# Editing an antibody Fv against a Nonomuraea cupredoxin domain-containing protein

The starting design was an antibody Fv modelled against a cupredoxin domain-containing protein from an unclassified Nonomuraea.

Target sequence: MINVTVNEFSFVIAKRDLAAGTYTFMIDNVGSAPHAMALEGPAVGTQQSDVVDGGKQTEWTVTLQAGTYEVWCPVGNHRAQGMETTLTVK

Starting design: VH: QVQLLQGGAGLLKPSETLSLTCAVYGGFFSFDSLSWIRQPPGKGLEWIGEIHSVGYKEYNPSLESRISISVDTSKNQVFLRVRFVTAADTAVYFCSGMKLRIRRKTLKDIWGQGTMVTVSS VL: DIVMTQSPLSLPVTPGEPASISCRSSQSLVNNNGNNLLVWYLQKPGQAPHLLIYLASNRASGVPGRFSGSGSGTDFTLKISRVEVEDVGVYYCMQLLSDTRTFGQGTKLEIK

Predicted structure:
């Protein structure tokens, strides 16, 4: 279980350096706008969580292989606003 | 190489529904969003609306509820519908896919070839 | 909506001369990371627009070095150091900051 806090327009990911494996992200939207978490990495195409309304939470389970992953919010213009980061999986 | 292929009707009568398609051709390209833009003859570009990878939609407020954009994710096709067309809807219609990476400072931007739509008087 | 205003709207040039196009926005285009969300397009006759400059100053792949973009906040400039005949067409600025996208009116560059 990895906690992820989102708002306008950032991610705070509790653990950013991971071993390969299956993880559940607890996505907590503490902002007012809807947000989601998208991942793209070397072994897989884009994967996306459900959209999380402001003040709500969701769980999202993904299997990650080794590599560097791009992470962003796919809602509206949020990526353009700077809502993106990376994860490292070893 | 990836291209956007446009399809749909070119000549309409007033009050009909305009239906256009935009499909990925020649490979896979992951967009953050796909937009529709139109250009009346001799005039500038006007953004109509867009759809995002999570299905979220944004529309130009001036075109109100006449517009709907939808997607068939299994076929990588996006559709534009414009209801109750008039001569004012005569334009070339483009679709455009965009992926912007702010941290990497890169932008991929691909446009379809355009579809001329004429609404008779 | 963010209003984008271009000047001039018509720009006749002699090949080999420099050219400069202004774009102003009704509000700042700076995002949370300090990036200016302004792009420049060229639409050649009979074609779709194609990207020239993004993030105000980054030249797109394949765009000749004679094109450059500058500016920040609300004032932006596209420059062509030496205009060539193939540069004719209509130049548009566009903002990517808001949920809606808006274009400038266009600047028609012509050889005189």
């Amino acid at each position: 279980m990895i906690n992820v806090t989102v708002n306008e327009f950032s991610f705070v990911i509790a653990k950013r350096d991971l071993a390969a494996g299956t993880y559940t992200f607890m996505i907590d939207n503490v902002g007012s706008a809807p947000h989601a978490m998208a991942l793209e990495g070397p072994a897989v195409g884009t994967q996306q969580s459900d959209v999380v309304d402001g003040g709500k939470q969701t769980e999202w389970t993904v299997t990650l292989q080794a590599g560097t992953y791009e992470v962003w919010c796919p809602v509206g213009n949020h990526r353009a606003q700077g809502m993106e980061t990376t994860l490292t999986v070893k | 190489q990836v291209q956007l292929l446009q399809g749909g009707a070119g000549l309409l009568k007033p009050s009909e529904t305009l239906s256009l398609t935009c499909a990925v051709y020649g490979g896979f390209f992951s967009f953050d969003s796909l937009s529709w833009i139109r250009q009346p003859p001799g005039k500038g570009l006007e953004w109509i609306g867009e759809i995002h990878s999570v299905g979220y939609k944004e529309y130009n407020p001036s075109l109100e509820s006449r517009i709907s954009i939808s997607v068939d994710t299994s076929k990588n096709q996006v559709f534009l519908r414009v209801r109750f067309v008039t001569a004012a809807d005569t334009a070339v219609y483009f679709c455009s896919g965009m992926k912007l990476r702010i941290r990497r400072k890169t932008l991929k931007d691909i446009w379809g070839q355009g579809t001329m739509v004429t609404v008779s008087s | 909506d963010i209003v984008m205003t271009q000047s001039p709207l018509s720009l006749p040039v002699t090949p080999g001369e420099p050219a400069s196009i202004s774009c102003r926005s009704s509000q700042s285009l700076v995002n949370n990371n300090g990036n200016n969300l302004l792009v420049w397009y060229l639409q050649k006759p009979g074609q779709a627009p194609h990207l020239l400059i993004y993030l105000a100053s980054n030249r797109a792949s394949g765009v000749p070095g004679r094109f450059s973009g500058s500016g920040s906040g609300t004032d932006f400039t596209l420059k062509i150091s030496r205009v060539e005949v193939e540069d004719v067409g209509v130049y548009y600025c566009m903002q990517l900051l808001s949920d809606t996208r808006t274009f400038g009116q266009g600047t028609k560059l012509e050889i005189k």

Numbering runs sequentially along each chain, with binder residues marked VH or VL. CDR-H3 lay along target R79, A80 and E84 and formed salt bridges with target E40 and E70, while VH D32 paired with target R79. CDR-H2 covered target Q48 and the P74–G76 loop, and VL met target N77, A80 and Q81.

All structures and binding outcomes here were computed rather than measured. Each round edited the parent, meaning the best design so far.

## Round 1: VL N31G and L97P

The predicted annotation for VL N31G with L97P was affinity-neutral. Glycine gave up a hydrogen bond to the target A80 backbone, but neighbouring VL N32 gained contacts with target F9 and Q81, perhaps compensating. Proline preserved the backbone hydrogen bonds to target N77 and Q81. The parent stayed.

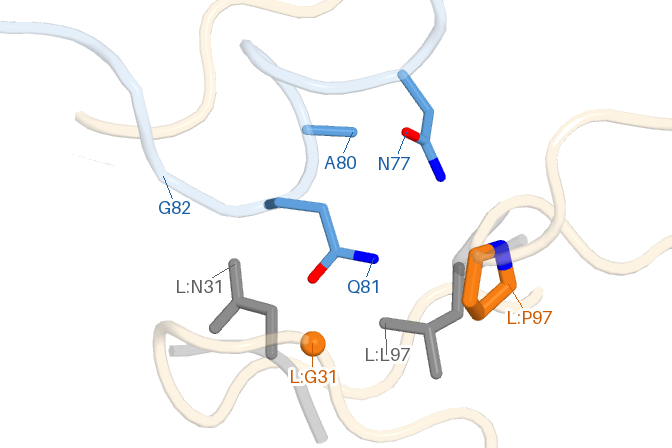
VL N31G and L97P near target N77, A80 and Q81, with old side chains gray, new ones orange and target residues blue. These views use one predicted model apiece and draw its polar contacts as dashes; only those that persist from model to model count as bonds in the text.

## Round 2: VH K99S and R103L

Carrying VH K99S and R103L, the binder was predicted to bind like the parent. Serine removed both a salt bridge to target E40 and a positive charge near target R79, effects that may have cancelled. Leucine kept arginine's backbone bond and packing with target E84 and also reached T85. Neither edit was kept.

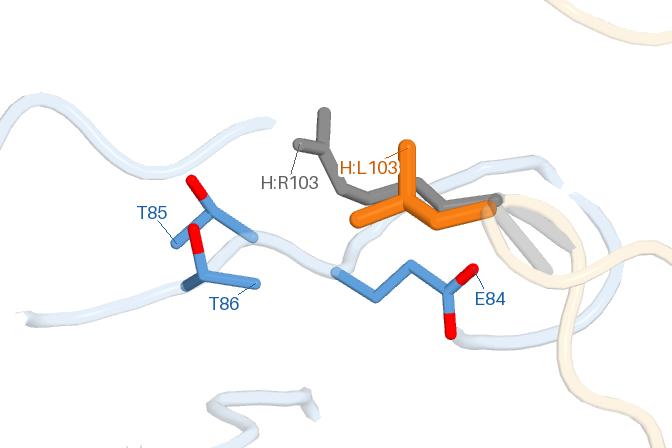
VH R103L beside target E84, T85 and T86.

## Round 3: VH H52A and S53N

VH H52A with S53N was expected to come out level with the parent. These CDR-H2 positions lost their hydrogen bonds to target G76 and Q48 and now only grazed the surface. The contacts did not explain why this cost nothing. The parent remained.

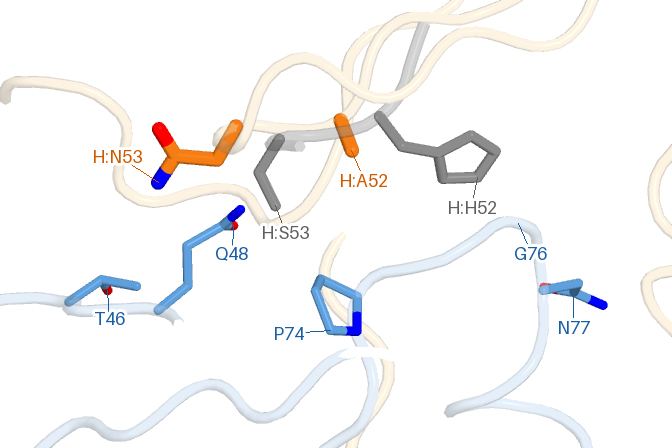
VH H52A and S53N near target T46, Q48, P74 and G76.

## Round 4: VH D32R and VL D99Q

VH D32R with VL D99Q left the binder's predicted hold far looser. The variant could not be placed reliably, so its contacts were unknown. In the parent, VL D99 had only brushed target N77, whereas VH D32 in CDR-H1 had paired with target R79. Turning that attraction into repulsion was the likelier cause. Both edits were dropped.

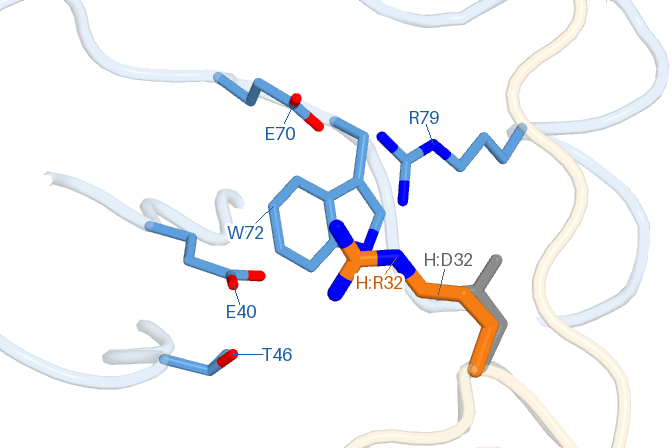
VH D32R laid onto the parent's pose, near target E40, W72 and R79.

## Round 5: VH H52F and S53T

Given VH H52F and S53T, the binder was predicted to bind far better. Phenylalanine lost histidine's hydrogen bond but still lay against target G76, where the absence of a side chain lets a flat ring approach the backbone. Threonine kept the hydrogen bond to target Q48 and added another through its backbone. VH F29 and Y56 also gained packing, suggesting a closer overall fit. The pair became the new parent.

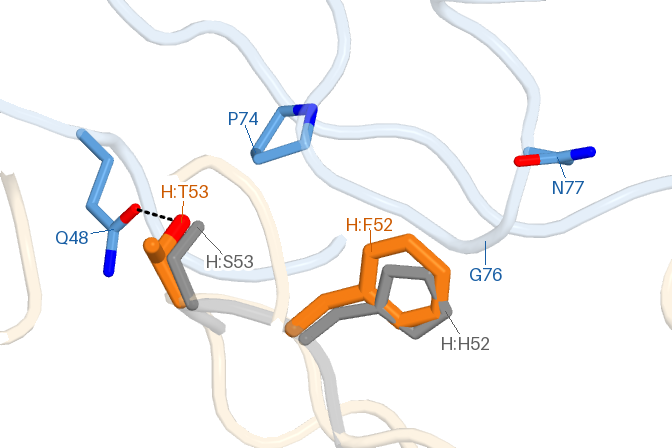
VH H52F and S53T with target Q48, P74, G76 and N77.

## Round 6: VH L100P and VL S98L

What VH L100P with VL S98L produced was weaker predicted binding. Proline in CDR-H3 retained the backbone bond to target R79 but lost leucine's packing against A80, a plausible cost. VL position 98 merely skimmed target N77 before and after. The pair was discarded.

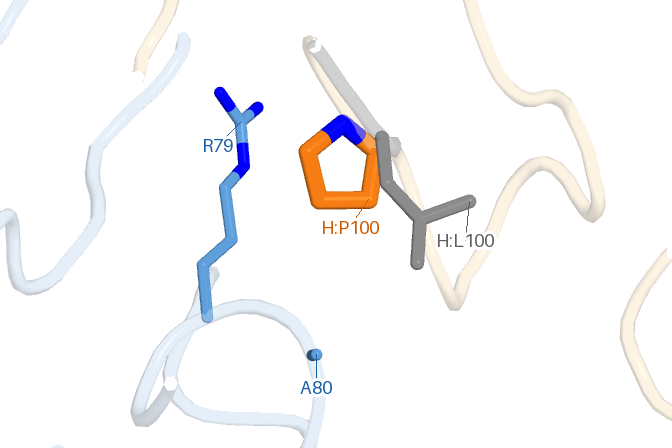
VH L100P beside target R79 and A80.

## Round 7: VH F52Y and R101S

VH F52Y with R101S was annotated as affinity-neutral in the prediction. Tyrosine stayed against target G76 and added a hydrogen bond to its backbone. Serine traded arginine's salt bridge with target E70 for a hydrogen bond to E84, while VH R103 took over the bridge, possibly evening the balance. The parent was retained.

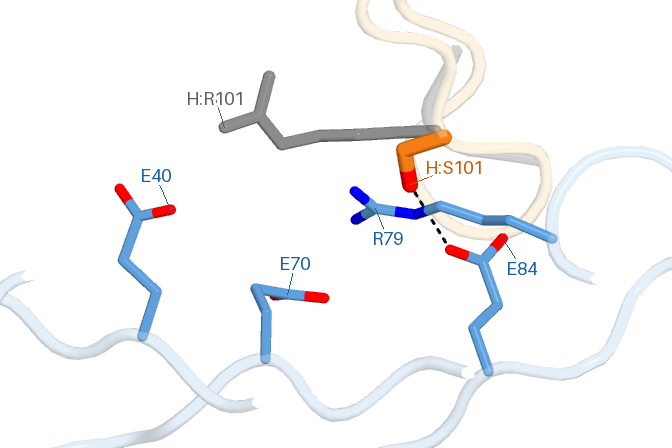
VH R101S among target E40, E70, R79 and E84.

## Round 8: VH D32S and L100I

VH D32S with L100I was expected to fall behind the parent. Isoleucine reproduced leucine's contacts, but uncharged serine could not sustain the salt bridge to target R79, and VH F29 left target T46. The missing bridge was a likely contributor, though isoleucine's shape may also have mattered. Neither edit went forward.

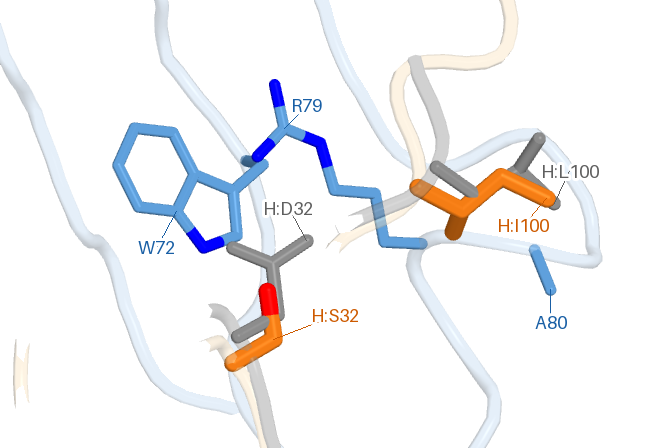
VH D32S and L100I near target W72, R79 and A80.

## Round 9: VH F52Y and L100F

VH F52Y with L100F loosened the modelled hold on the target. The new rings still rested on target G76 and A80, respectively, so the contacts offered no clear reason. Because tyrosine had been tolerated in round 7, suspicion fell on the bulkier VH F100. The parent stood.

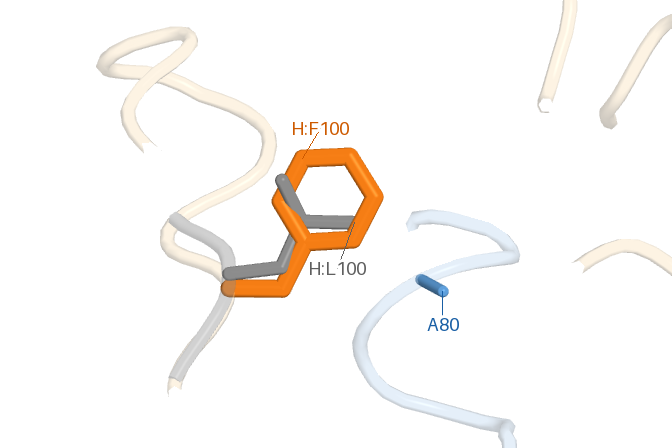
VH L100F beside target A80.

## Round 10: VL N33Q and L37F

With VL N33Q and L37F in CDR-L1, the binder was predicted to bind far worse. Glutamine, like asparagine, hardly reached the target, and phenylalanine stayed on target A80. Yet VH D32 and K99 both lost their salt bridges, although VH R103 gained one. The larger ring may have nudged the Fv out of position. Both edits were rejected.

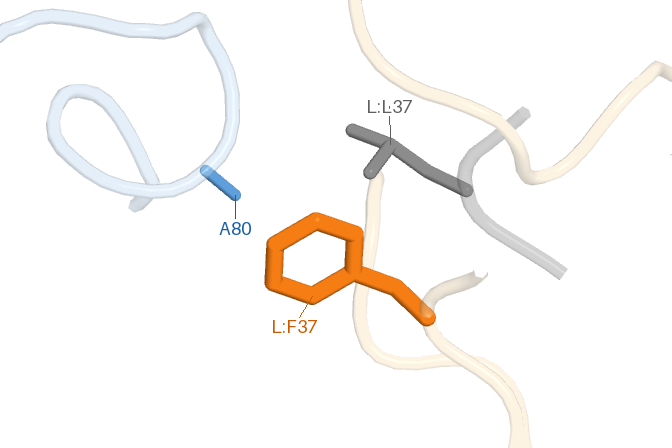
VL L37F beside target A80.

## Round 11: VH R103A and VL N33K

VH R103A with VL N33K produced tighter predicted binding. Alanine shed arginine's packing on target E84 but kept the backbone bond, which needs no long side chain. Lysine reached the target G82 backbone with a hydrogen bond that asparagine had lacked, and VL N32 gained bonds to target F9 and Q81. Better anchoring of CDR-L1 may have helped. Both edits entered the parent.

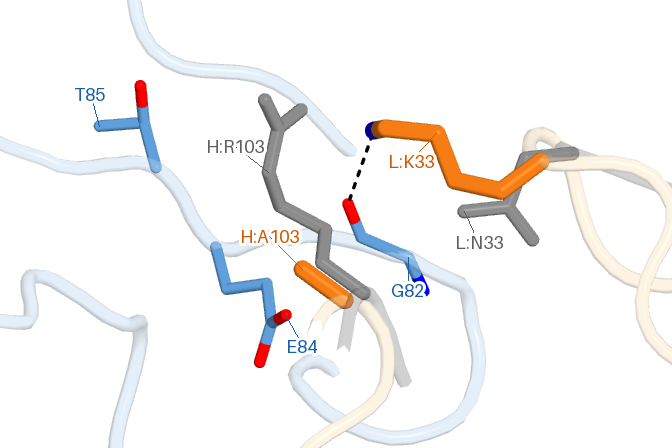
VH R103A and VL N33K near target G82, E84 and T85.

## Round 12: VH R101S and I102L

The computed annotation for VH R101S with I102L was affinity-enhancing. Serine replaced the salt bridge to target E70 with a hydrogen bond and removed a positive charge near target R79. Leucine shifted its packing from target A80 to G82 while holding E84. VH R101S had been part of a neutral pair earlier, so the gain may have depended on leucine or on the changed surroundings. This design became the parent.

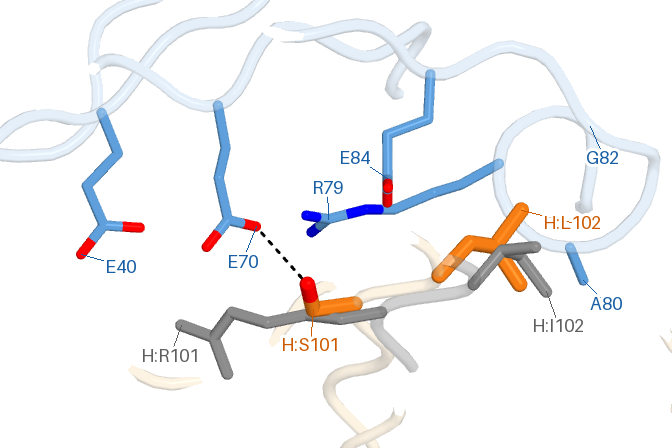
VH R101S and I102L with target E70, R79, A80, G82 and E84.

## Round 13: VH F52L and VL L96F

Carrying VH F52L and VL L96F, the binder was predicted to bind worse than the parent. VH L52 touched target V75 and G76 instead of G76 and N77. In CDR-L3, VL F96 packed against target A80 but lost the backbone bond to N77. Both changes thus withdrew from target N77, a possible cause. Neither was kept.

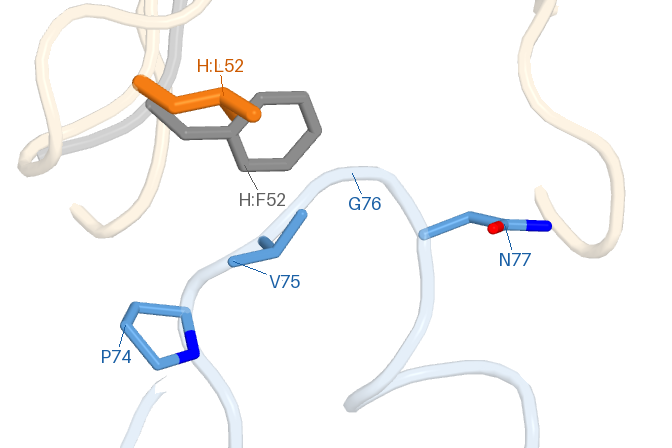
VH F52L along target P74, V75, G76 and N77.

## Round 14: VH L100M and L102W

VH L100M with L102W was expected to come out behind the parent. Both new side chains added contact with target R79, and tryptophan also covered A80. However, VH F52 and VL L96 lost contacts with target N77, and VL D99 lost its bond to target Q81. Extra bulk in CDR-H3 may have displaced its neighbours. The parent stayed.

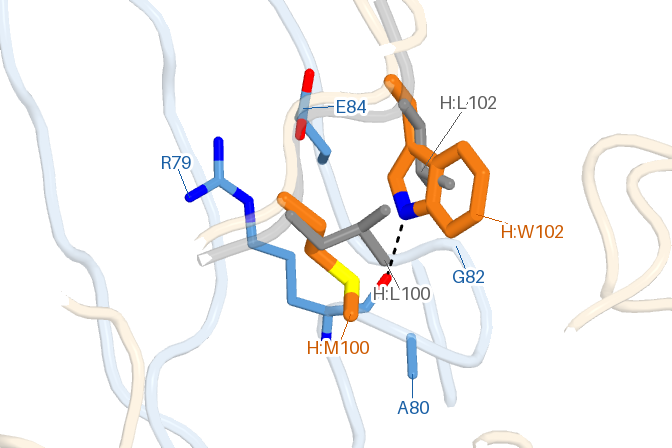
VH L100M and L102W near target R79, A80, G82 and E84.

## Round 15: VL K33T and L37Y

VL K33T with L37Y left the predicted hold far looser. The shorter threonine lost lysine's bonds to the backbone of target G82 and E84. Tyrosine added a hydrogen bond to target A80, but packing elsewhere on target N77, Q81 and G82 disappeared. Lost reach, added bulk or both could have been responsible. The edits were dropped.

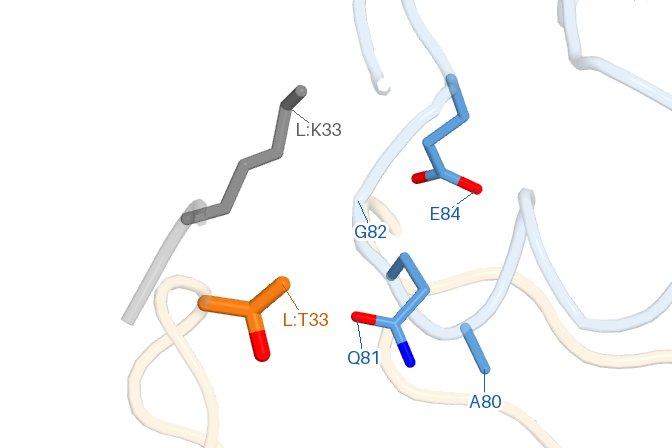
VL K33T near target A80, Q81, G82 and E84.

## Round 16: VL N31Y and L37T

Given VL N31Y and L37T, the binder was predicted to bind far worse. Tyrosine lay against target F9 and Q81 but lacked asparagine's bond to A80, and VL N32 lost its backbone bond with target Q81. Threonine still touched target A80, though this smaller, more polar residue may have filled leucine's space poorly. The parent was unchanged.

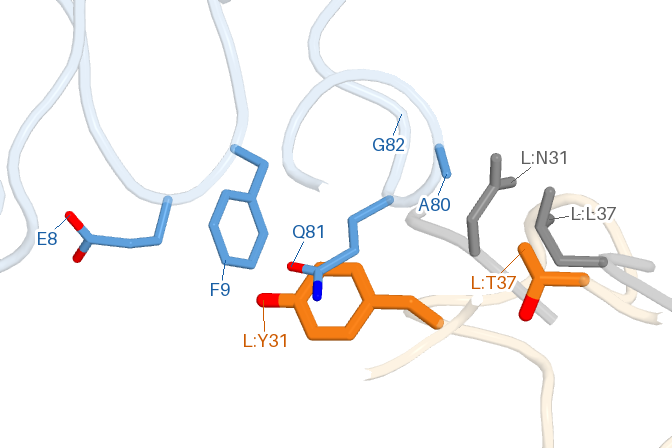
VL N31Y and L37T near target F9, A80 and Q81.

## The final design

The best design came from round 12 and carried VH H52F, S53T, R101S, I102L and R103A with VL N33K. It was predicted to bind far better than the start, with a confidently modelled interface.

Final design: VH: QVQLLQGGAGLLKPSETLSLTCAVYGGFFSFDSLSWIRQPPGKGLEWIGEIFTVGYKEYNPSLESRISISVDTSKNQVFLRVRFVTAADTAVYFCSGMKLSLARKTLKDIWGQGTMVTVSS VL: DIVMTQSPLSLPVTPGEPASISCRSSQSLVNNKGNNLLVWYLQKPGQAPHLLIYLASNRASGVPGRFSGSGSGTDFTLKISRVEVEDVGVYYCMQLLSDTRTFGQGTKLEIK

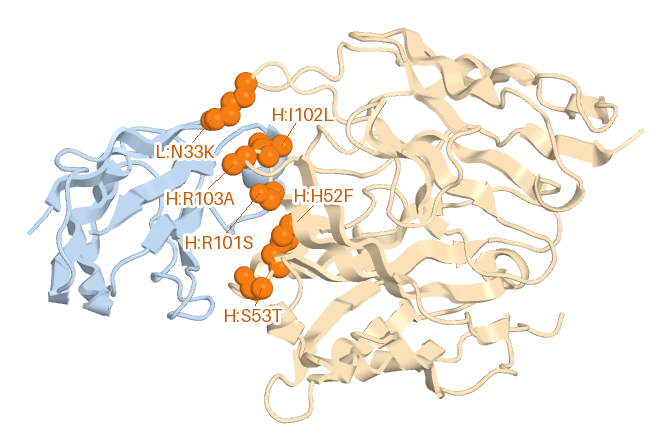
The final complex, with the target pale blue, the binder pale orange and side chains that differ from the start as orange spheres.

## What this target wants from a binder

Because edits came in pairs, preferences at single positions remained inferences. The predictions favored an acidic VH D32 opposite target R79, an aromatic ring at VH 52 over target G76, and threonine at VH 53 bonding to target Q48. In CDR-H3 they favored small residues at VH 101 and 103 around leucine at 102, with backbone bonds holding target E84 and VH R104 pairing with target E70. A long hydrogen-bond donor, lysine, suited VL 33 beside the target backbone at G82 and E84.

Around target A80, the predictions favored leucine at both VH 100 and VL 37: every pair replacing the first fared worse, and every pair replacing the second far worse. They also argued against removing or reversing the charge of VH D32, and against adding bulk near target A80 at the expense of contacts with target N77.